Interviewer: The target is DNA ligase.

Target sequence: MAKHDLREYRDKRRSSNTSEPMGDASASEPSGDASTTGKRGKAEEPVFVIQRHEATNLHFDFRLEIDGVLVSWAVPKGPSLDPSTKRLAHRTEDHPLDYADFEGRIGEGYGAGTVIVWDTGTFANATEIDGDSVSASQGLDDGHLVVDLHGEKLSGAFALTQTKLNGDPANWLLVKVDDSGADRRRKPTSTQNESVLSGRGNDDI

Starting nanobody, numbered sequentially: QVQLVESGGGLVQPGRSLRLSCAASGYTIRYASLAWYRQAPGKQRELVASILTGRRISYADSVKGRFTISRDNGKNTVYLQMNSLKPEDTAVYYCNVGSLQYWGQGTQVTVSS

Predicted starting complex, target first:
Amino acid sequence: MAKHDLREYRDKRRSSNTSEPMGDASASEPSGDASTTGKRGKAEEPVFVIQRHEATNLHFDFRLEIDGVLVSWAVPKGPSLDPSTKRLAHRTEDHPLDYADFEGRIGEGYGAGTVIVWDTGTFANATEIDGDSVSASQGLDDGHLVVDLHGEKLSGAFALTQTKLNGDPANWLLVKVDDSGADRRRKPTSTQNESVLSGRGNDDI
Amino acid sequence: QVQLVESGGGLVQPGRSLRLSCAASGYTIRYASLAWYRQAPGKQRELVASILTGRRISYADSVKGRFTISRDNGKNTVYLQMNSLKPEDTAVYYCNVGSLQYWGQGTQVTVSS
């Protein structure tokens, strides 16, 4: 059984009239008849996106391209630049890659509210377990990821670590690594709430 | 408001080249999914070329090696360089931004003797 498929994503959206991408031919595979350069081993850096989702409760969706999908966490308070701050990150269903630039209003049903792309860019996997570099896919399986973000608002490394509490594999923590991208004073989730794509805020959607 | 303005279409002889442009305003293309689609008379609209999430480039088999999608982030403009044009490339070409969210009005390309 494929580790990352979009069945849960699609199931939650089939009963609603949504404008969200469904991830058909473009989710984890080339579009149409297009060919890719993947055969030559020339790798593109994977994408990250952080979407600000103003629903019943505000949260940020932290998404990483791993194995052809957007592995996703809901982060109610959003990422922090302060390495001493631990943010709850609840893993949610994987999303299709073409969701990475989605902005819009989600009507009634699952996830109703407005969505903007708060930050985006690429990331480099920096995950080490017991001193050994491991892939992002392996880090995800082992419950520990470190990703070095190259975004418009965020830069530097963030760690995602699965908690041991209650046995729930969806419960993780998001923590800023203390590097040149850290900043104990700036709170971009409070002060920089416009889309990096359109310049709009959630109220403008 | 997002606006996409295509240009560069026209009538050309087989074997010649055209360059299509799509200037975007109200939207930053640097991180966006970008695509060119085309629709010939009596046929469904089909994907020609794409840049997924600003980075991953793909082409339809029918244009591979002849067409090149590119962008200029400073001009916020998407391009399609079309070389070695064939009569089968005759179509209205559409710029698409934001994974099917925003479309231009289209520009006609006609390849004929």

Designer: All structures and binding effects here are model predictions, not experimental findings.

Interviewer: The first mutant is S99->L in the binder's CDR3, where serine hydrogen-bonds to the target's D101 and D98 backbone. What happens?

Designer: It is inferior by the score, with no reliable binding mode. Leucine lacks the hydroxyl that this acidic patch probably needs.

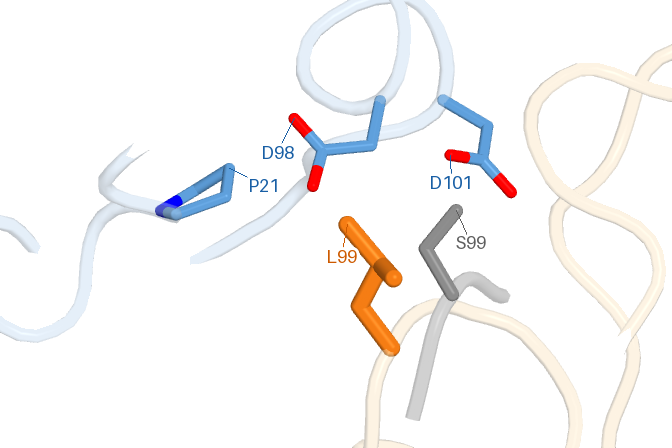
S99->L near target P21, D98 and D101, with the old side chain gray, the new one orange and target residues blue. Each close-up shows one of several predicted models, with close polar atoms joined by dashes; a bond that most other predictions lack is treated as absent in the text.

Interviewer: What about Y31->Q in CDR1? Tyrosine lies against target T120, G121, E152 and L197, hydrogen-bonding to E152.

Designer: The predicted effect is strongly negative, and the placement becomes uncertain. Glutamine can hydrogen-bond, but probably cannot replace the ring's broad surface.

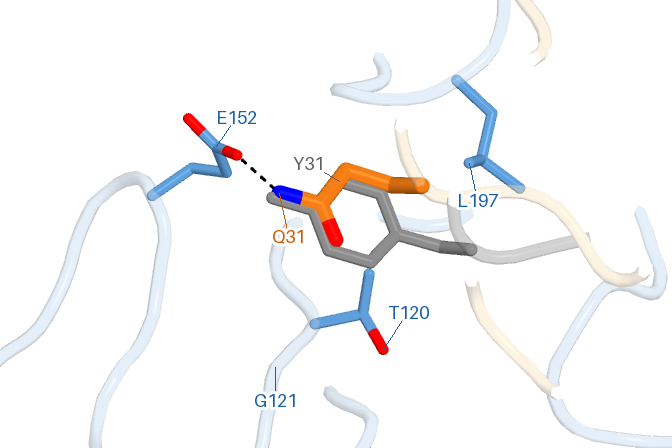
Y31->Q with target T120, G121, E152 and L197.

Interviewer: Next come A32->S and L100->G. Alanine grazes target D101, and leucine has no lasting contact.

Designer: The pair is predicted to be harmless, but no improvement. S32 hydrogen-bonds to D101, while the binder shifts and its T28 loses a bond to the target's L197 backbone, perhaps offsetting that gain.

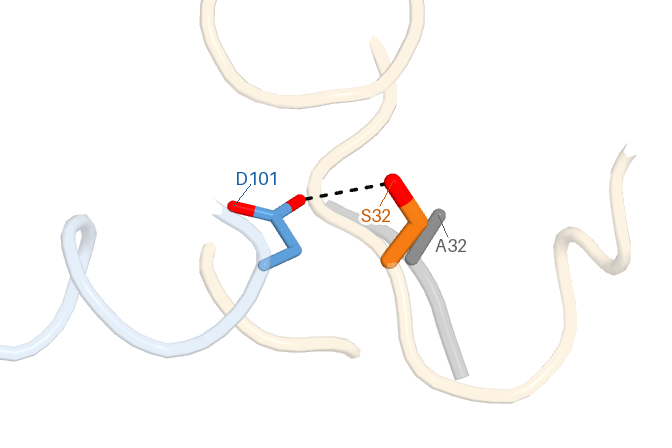
A32->S beside target D101.

Interviewer: And Y27->F with Y31->R? Both tyrosines touch target L197, and Y31 also meets T120, G121 and E152.

Designer: That mutant is far inferior by the score and cannot be placed with confidence. Given the glutamine result, I suspect the lost ring at 31, though neither mutation is isolated.

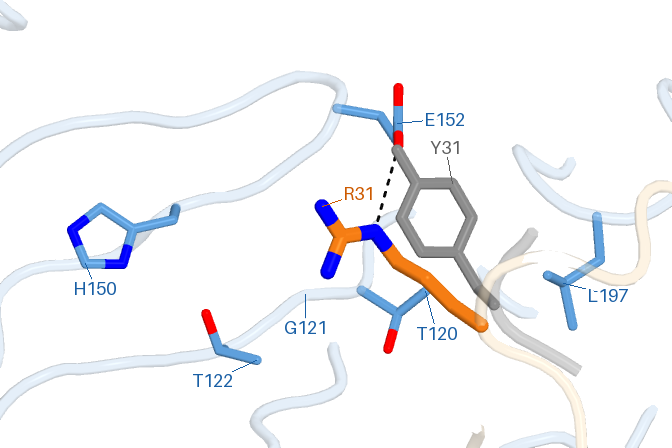
Y31->R with target T120, G121, T122, H150, E152 and L197.

Interviewer: How does G98->L fare? This CDR3 glycine just brushes target D101.

Designer: It is predicted to be very harmful, leaving no dependable arrangement. The loop may need glycine's small size or backbone freedom.

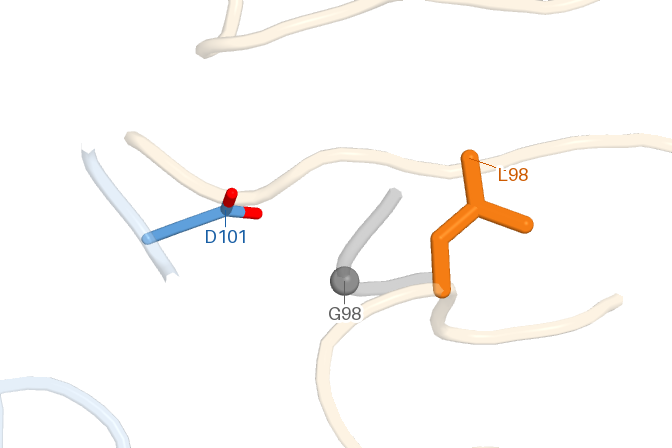
G98->L near target D101.

Interviewer: Take T28->R with T53->V. T28 touches target L197 and hydrogen-bonds to its backbone; T53, in CDR2, skims V47, L97 and A100.

Designer: The predicted effect is positive, making this the best design so far. R28 keeps the backbone pairing with L197, forms a salt bridge with E152 and bonds to V196's backbone. V53 settles against the nonpolar V47 and A100. Either mutation could be responsible.

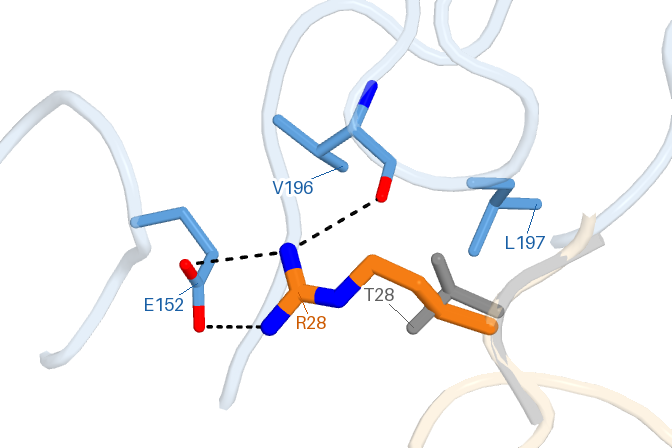
T28->R with target E152, V196 and L197.

Interviewer: On that design, what of Y27->I with G98->L? Tyrosine now contacts target L197 and S198, while glycine still brushes D101.

Designer: Together they are far inferior by the score. I27 keeps only L197, and L98 meets target D98. The binder's R55 loses its salt bridge with E65, and S99 its bond to D98's backbone. G98->L was damaging alone, so it may explain much of this.

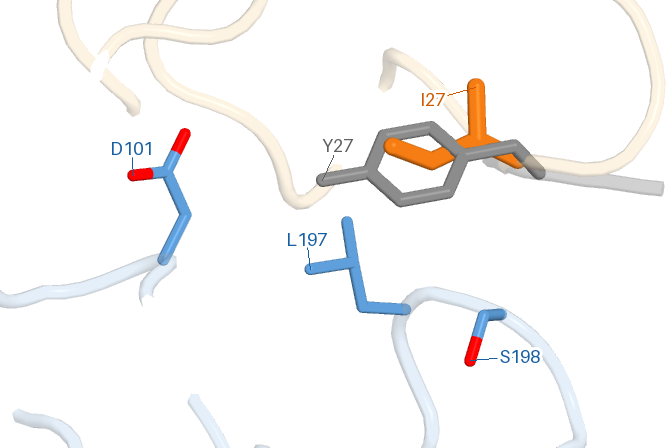
Y27->I with target D101, L197 and S198.

Interviewer: What if that glycine beside target D101 becomes acidic, G98->E?

Designer: The predicted effect is strongly negative. Glutamate finds no stable partner, and the binder loses hydrogen bonds from S99 to D98's backbone and from Y102 to R200. Charge repulsion may contribute, but leucine's result suggests that size or loop shape matters.

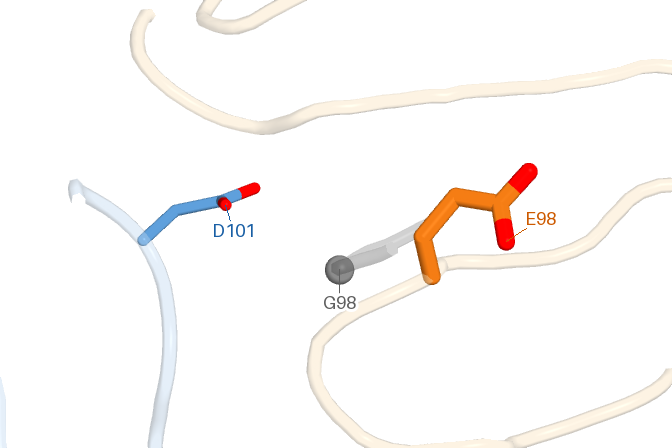
G98->E near target D101.

Interviewer: In CDR2, R56 initially paired with target E65 but now only grazes K39 and L97. How about R56->Y?

Designer: It is predicted to be helpful and becomes the best design so far. Tyrosine rests against target E29, P30, E65 and L97 and hydrogen-bonds to E65, while neighboring R55 gains contacts with E44, E45 and P46. A ring with a hydroxyl seems suited to this mixed surface.

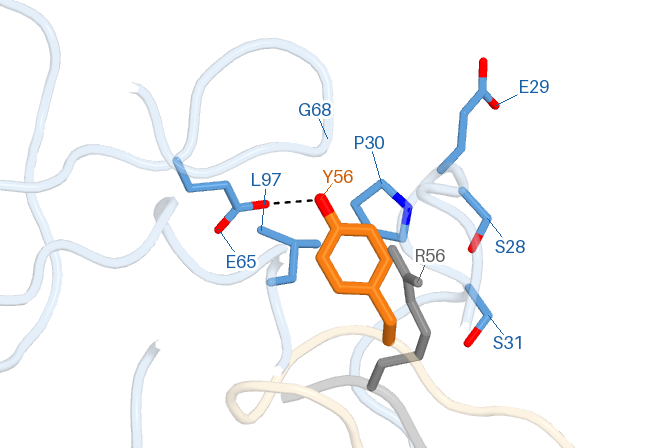
R56->Y with target E29, P30, E65, L97 and their neighbors.

Interviewer: And G26->K in CDR1, where glycine lightly touches target L197 and S198?

Designer: This mutant is superior by the score, so it is now the best design so far. The binder shifts, but lysine touches the same residues just as lightly, so the contacts don't explain the gain.

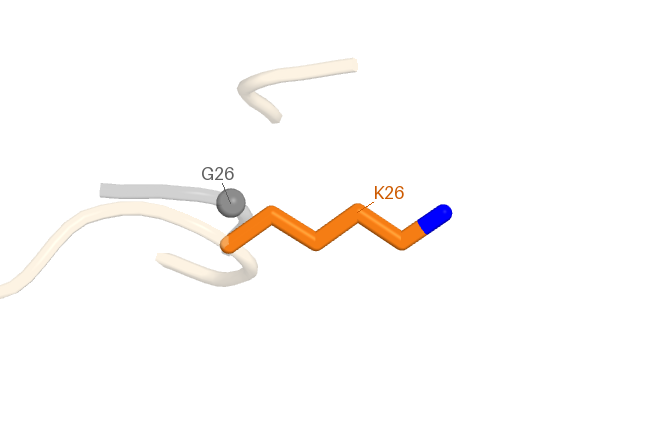
G26->K, with no target residue close enough to draw.

Interviewer: Consider A32->S with V53->L. Alanine grazes target D101, and valine sits against V47 and L97.

Designer: The predicted effect is negative. S32 bonds to D101 and L53 additionally reaches E65, but the binder's L52 loses contact with L97, and S99 no longer nestles against D98. The larger leucine may displace its neighbors.

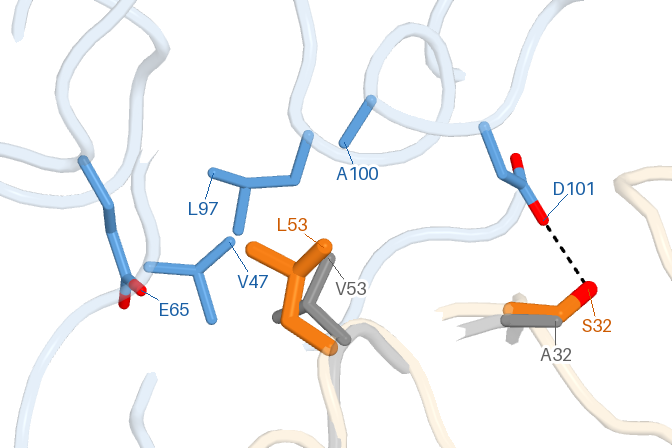
V53->L and A32->S with target V47, E65, L97, A100 and D101.

Interviewer: What about V53->A with Y56->R? Both residues contact target L97; valine also meets V47, and tyrosine P30 and E65.

Designer: They are predicted to be very harmful. Alanine hardly reaches the nonpolar patch, arginine turns to target S28, and R55 loses P46. Weakening two neighboring contacts probably loosens CDR2.

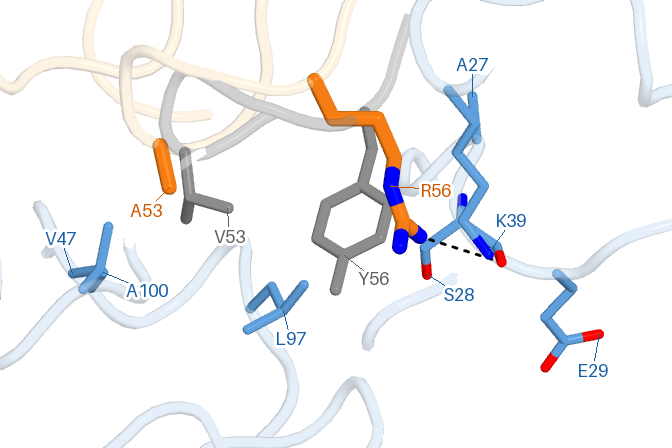
Y56->R and V53->A with target S28, V47, L97, A100 and their neighbors.

Interviewer: And S58->N, at a CDR2 position without a persistent target contact?

Designer: It is about level by the score and is not kept. Asparagine hydrogen-bonds to target S28, but such a peripheral bond may add little over bonding with water.

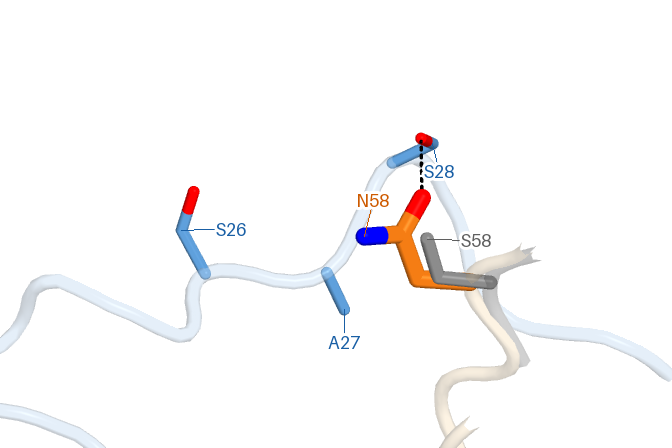
S58->N with target S26, A27 and S28.

Interviewer: What does Y56->R do alone, replacing the ring against target P30, E65 and L97?

Designer: The mutant is inferior by the score. Arginine lands near the like-charged target R40, and V53 loses L97. The drop is smaller than with V53->A included, suggesting that both tyrosine and valine contribute.

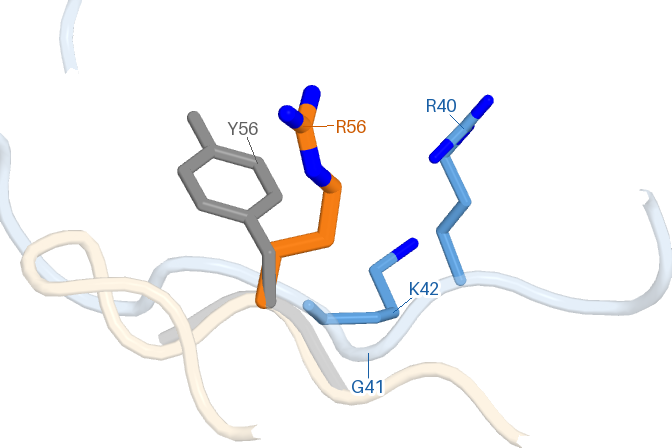
Y56->R near target R40, G41 and K42, with the old binder laid onto the new pose.

Interviewer: And A32->S alone, where alanine grazes target D101?

Designer: It is predicted to be harmless, without benefit, and is not kept. Serine again bonds to D101, apparently gaining little. This points to V53->L as the liability in their earlier pairing.

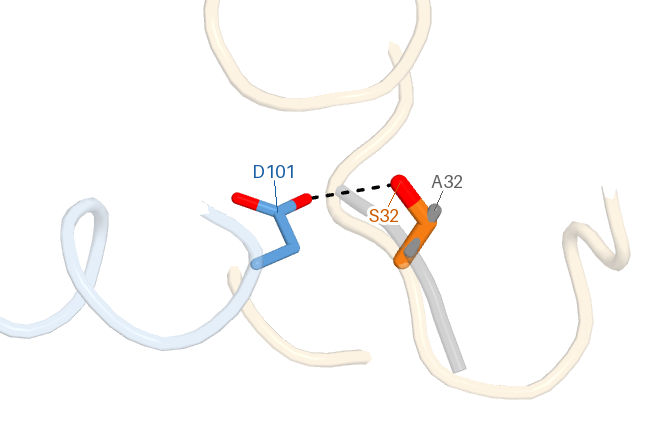
A32->S on its own beside target D101.

Interviewer: Which design is best overall?

Designer: The one carrying G26->K, T28->R, T53->V and R56->Y. It is far superior to the start by the score, and its interface is predicted with confidence.

Its sequence: QVQLVESGGGLVQPGRSLRLSCAASKYRIRYASLAWYRQAPGKQRELVASILVGRYISYADSVKGRFTISRDNGKNTVYLQMNSLKPEDTAVYYCNVGSLQYWGQGTQVTVSS

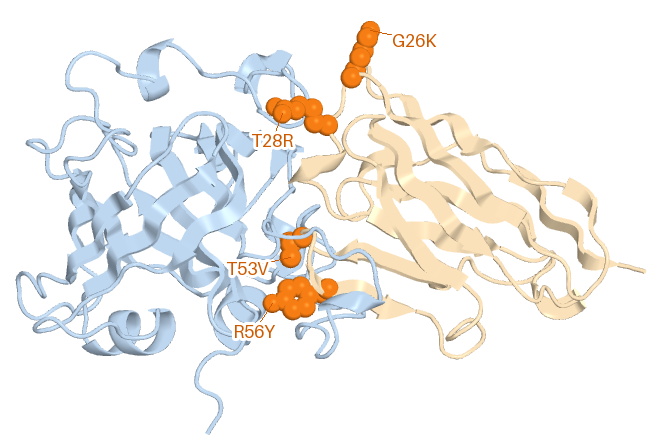
The whole final complex, with the target pale blue, the binder pale orange and side chains that differ from the start as orange spheres.

Interviewer: What does this target want from a binder?

Designer: In CDR1, the predictions favor the aromatic Y31 against target T120, G121, E152 and L197. Y27 and R28 also hold L197, and R28's positive charge meets E152, although its benefit is never separated from V53's. K26 is favored for unclear reasons.

In CDR2, they favor nonpolar L52 and V53 against target L97, with valine apparently the best-fitting size tried. R55 supplies a positive charge for E65, and Y56 offers a ring for P30 and L97 and a hydroxyl for E65.

In CDR3, they favor glycine at 98 and a small polar serine at 99, facing target D98 and D101, while Q101 and Y102 bond to the target's E103 backbone and R200, respectively.

They argue against bulk at 98, leucine at 99, arginine at 56 and losing the ring at 31. Extra hydrogen bonds from 32 or 58 bring no predicted gain.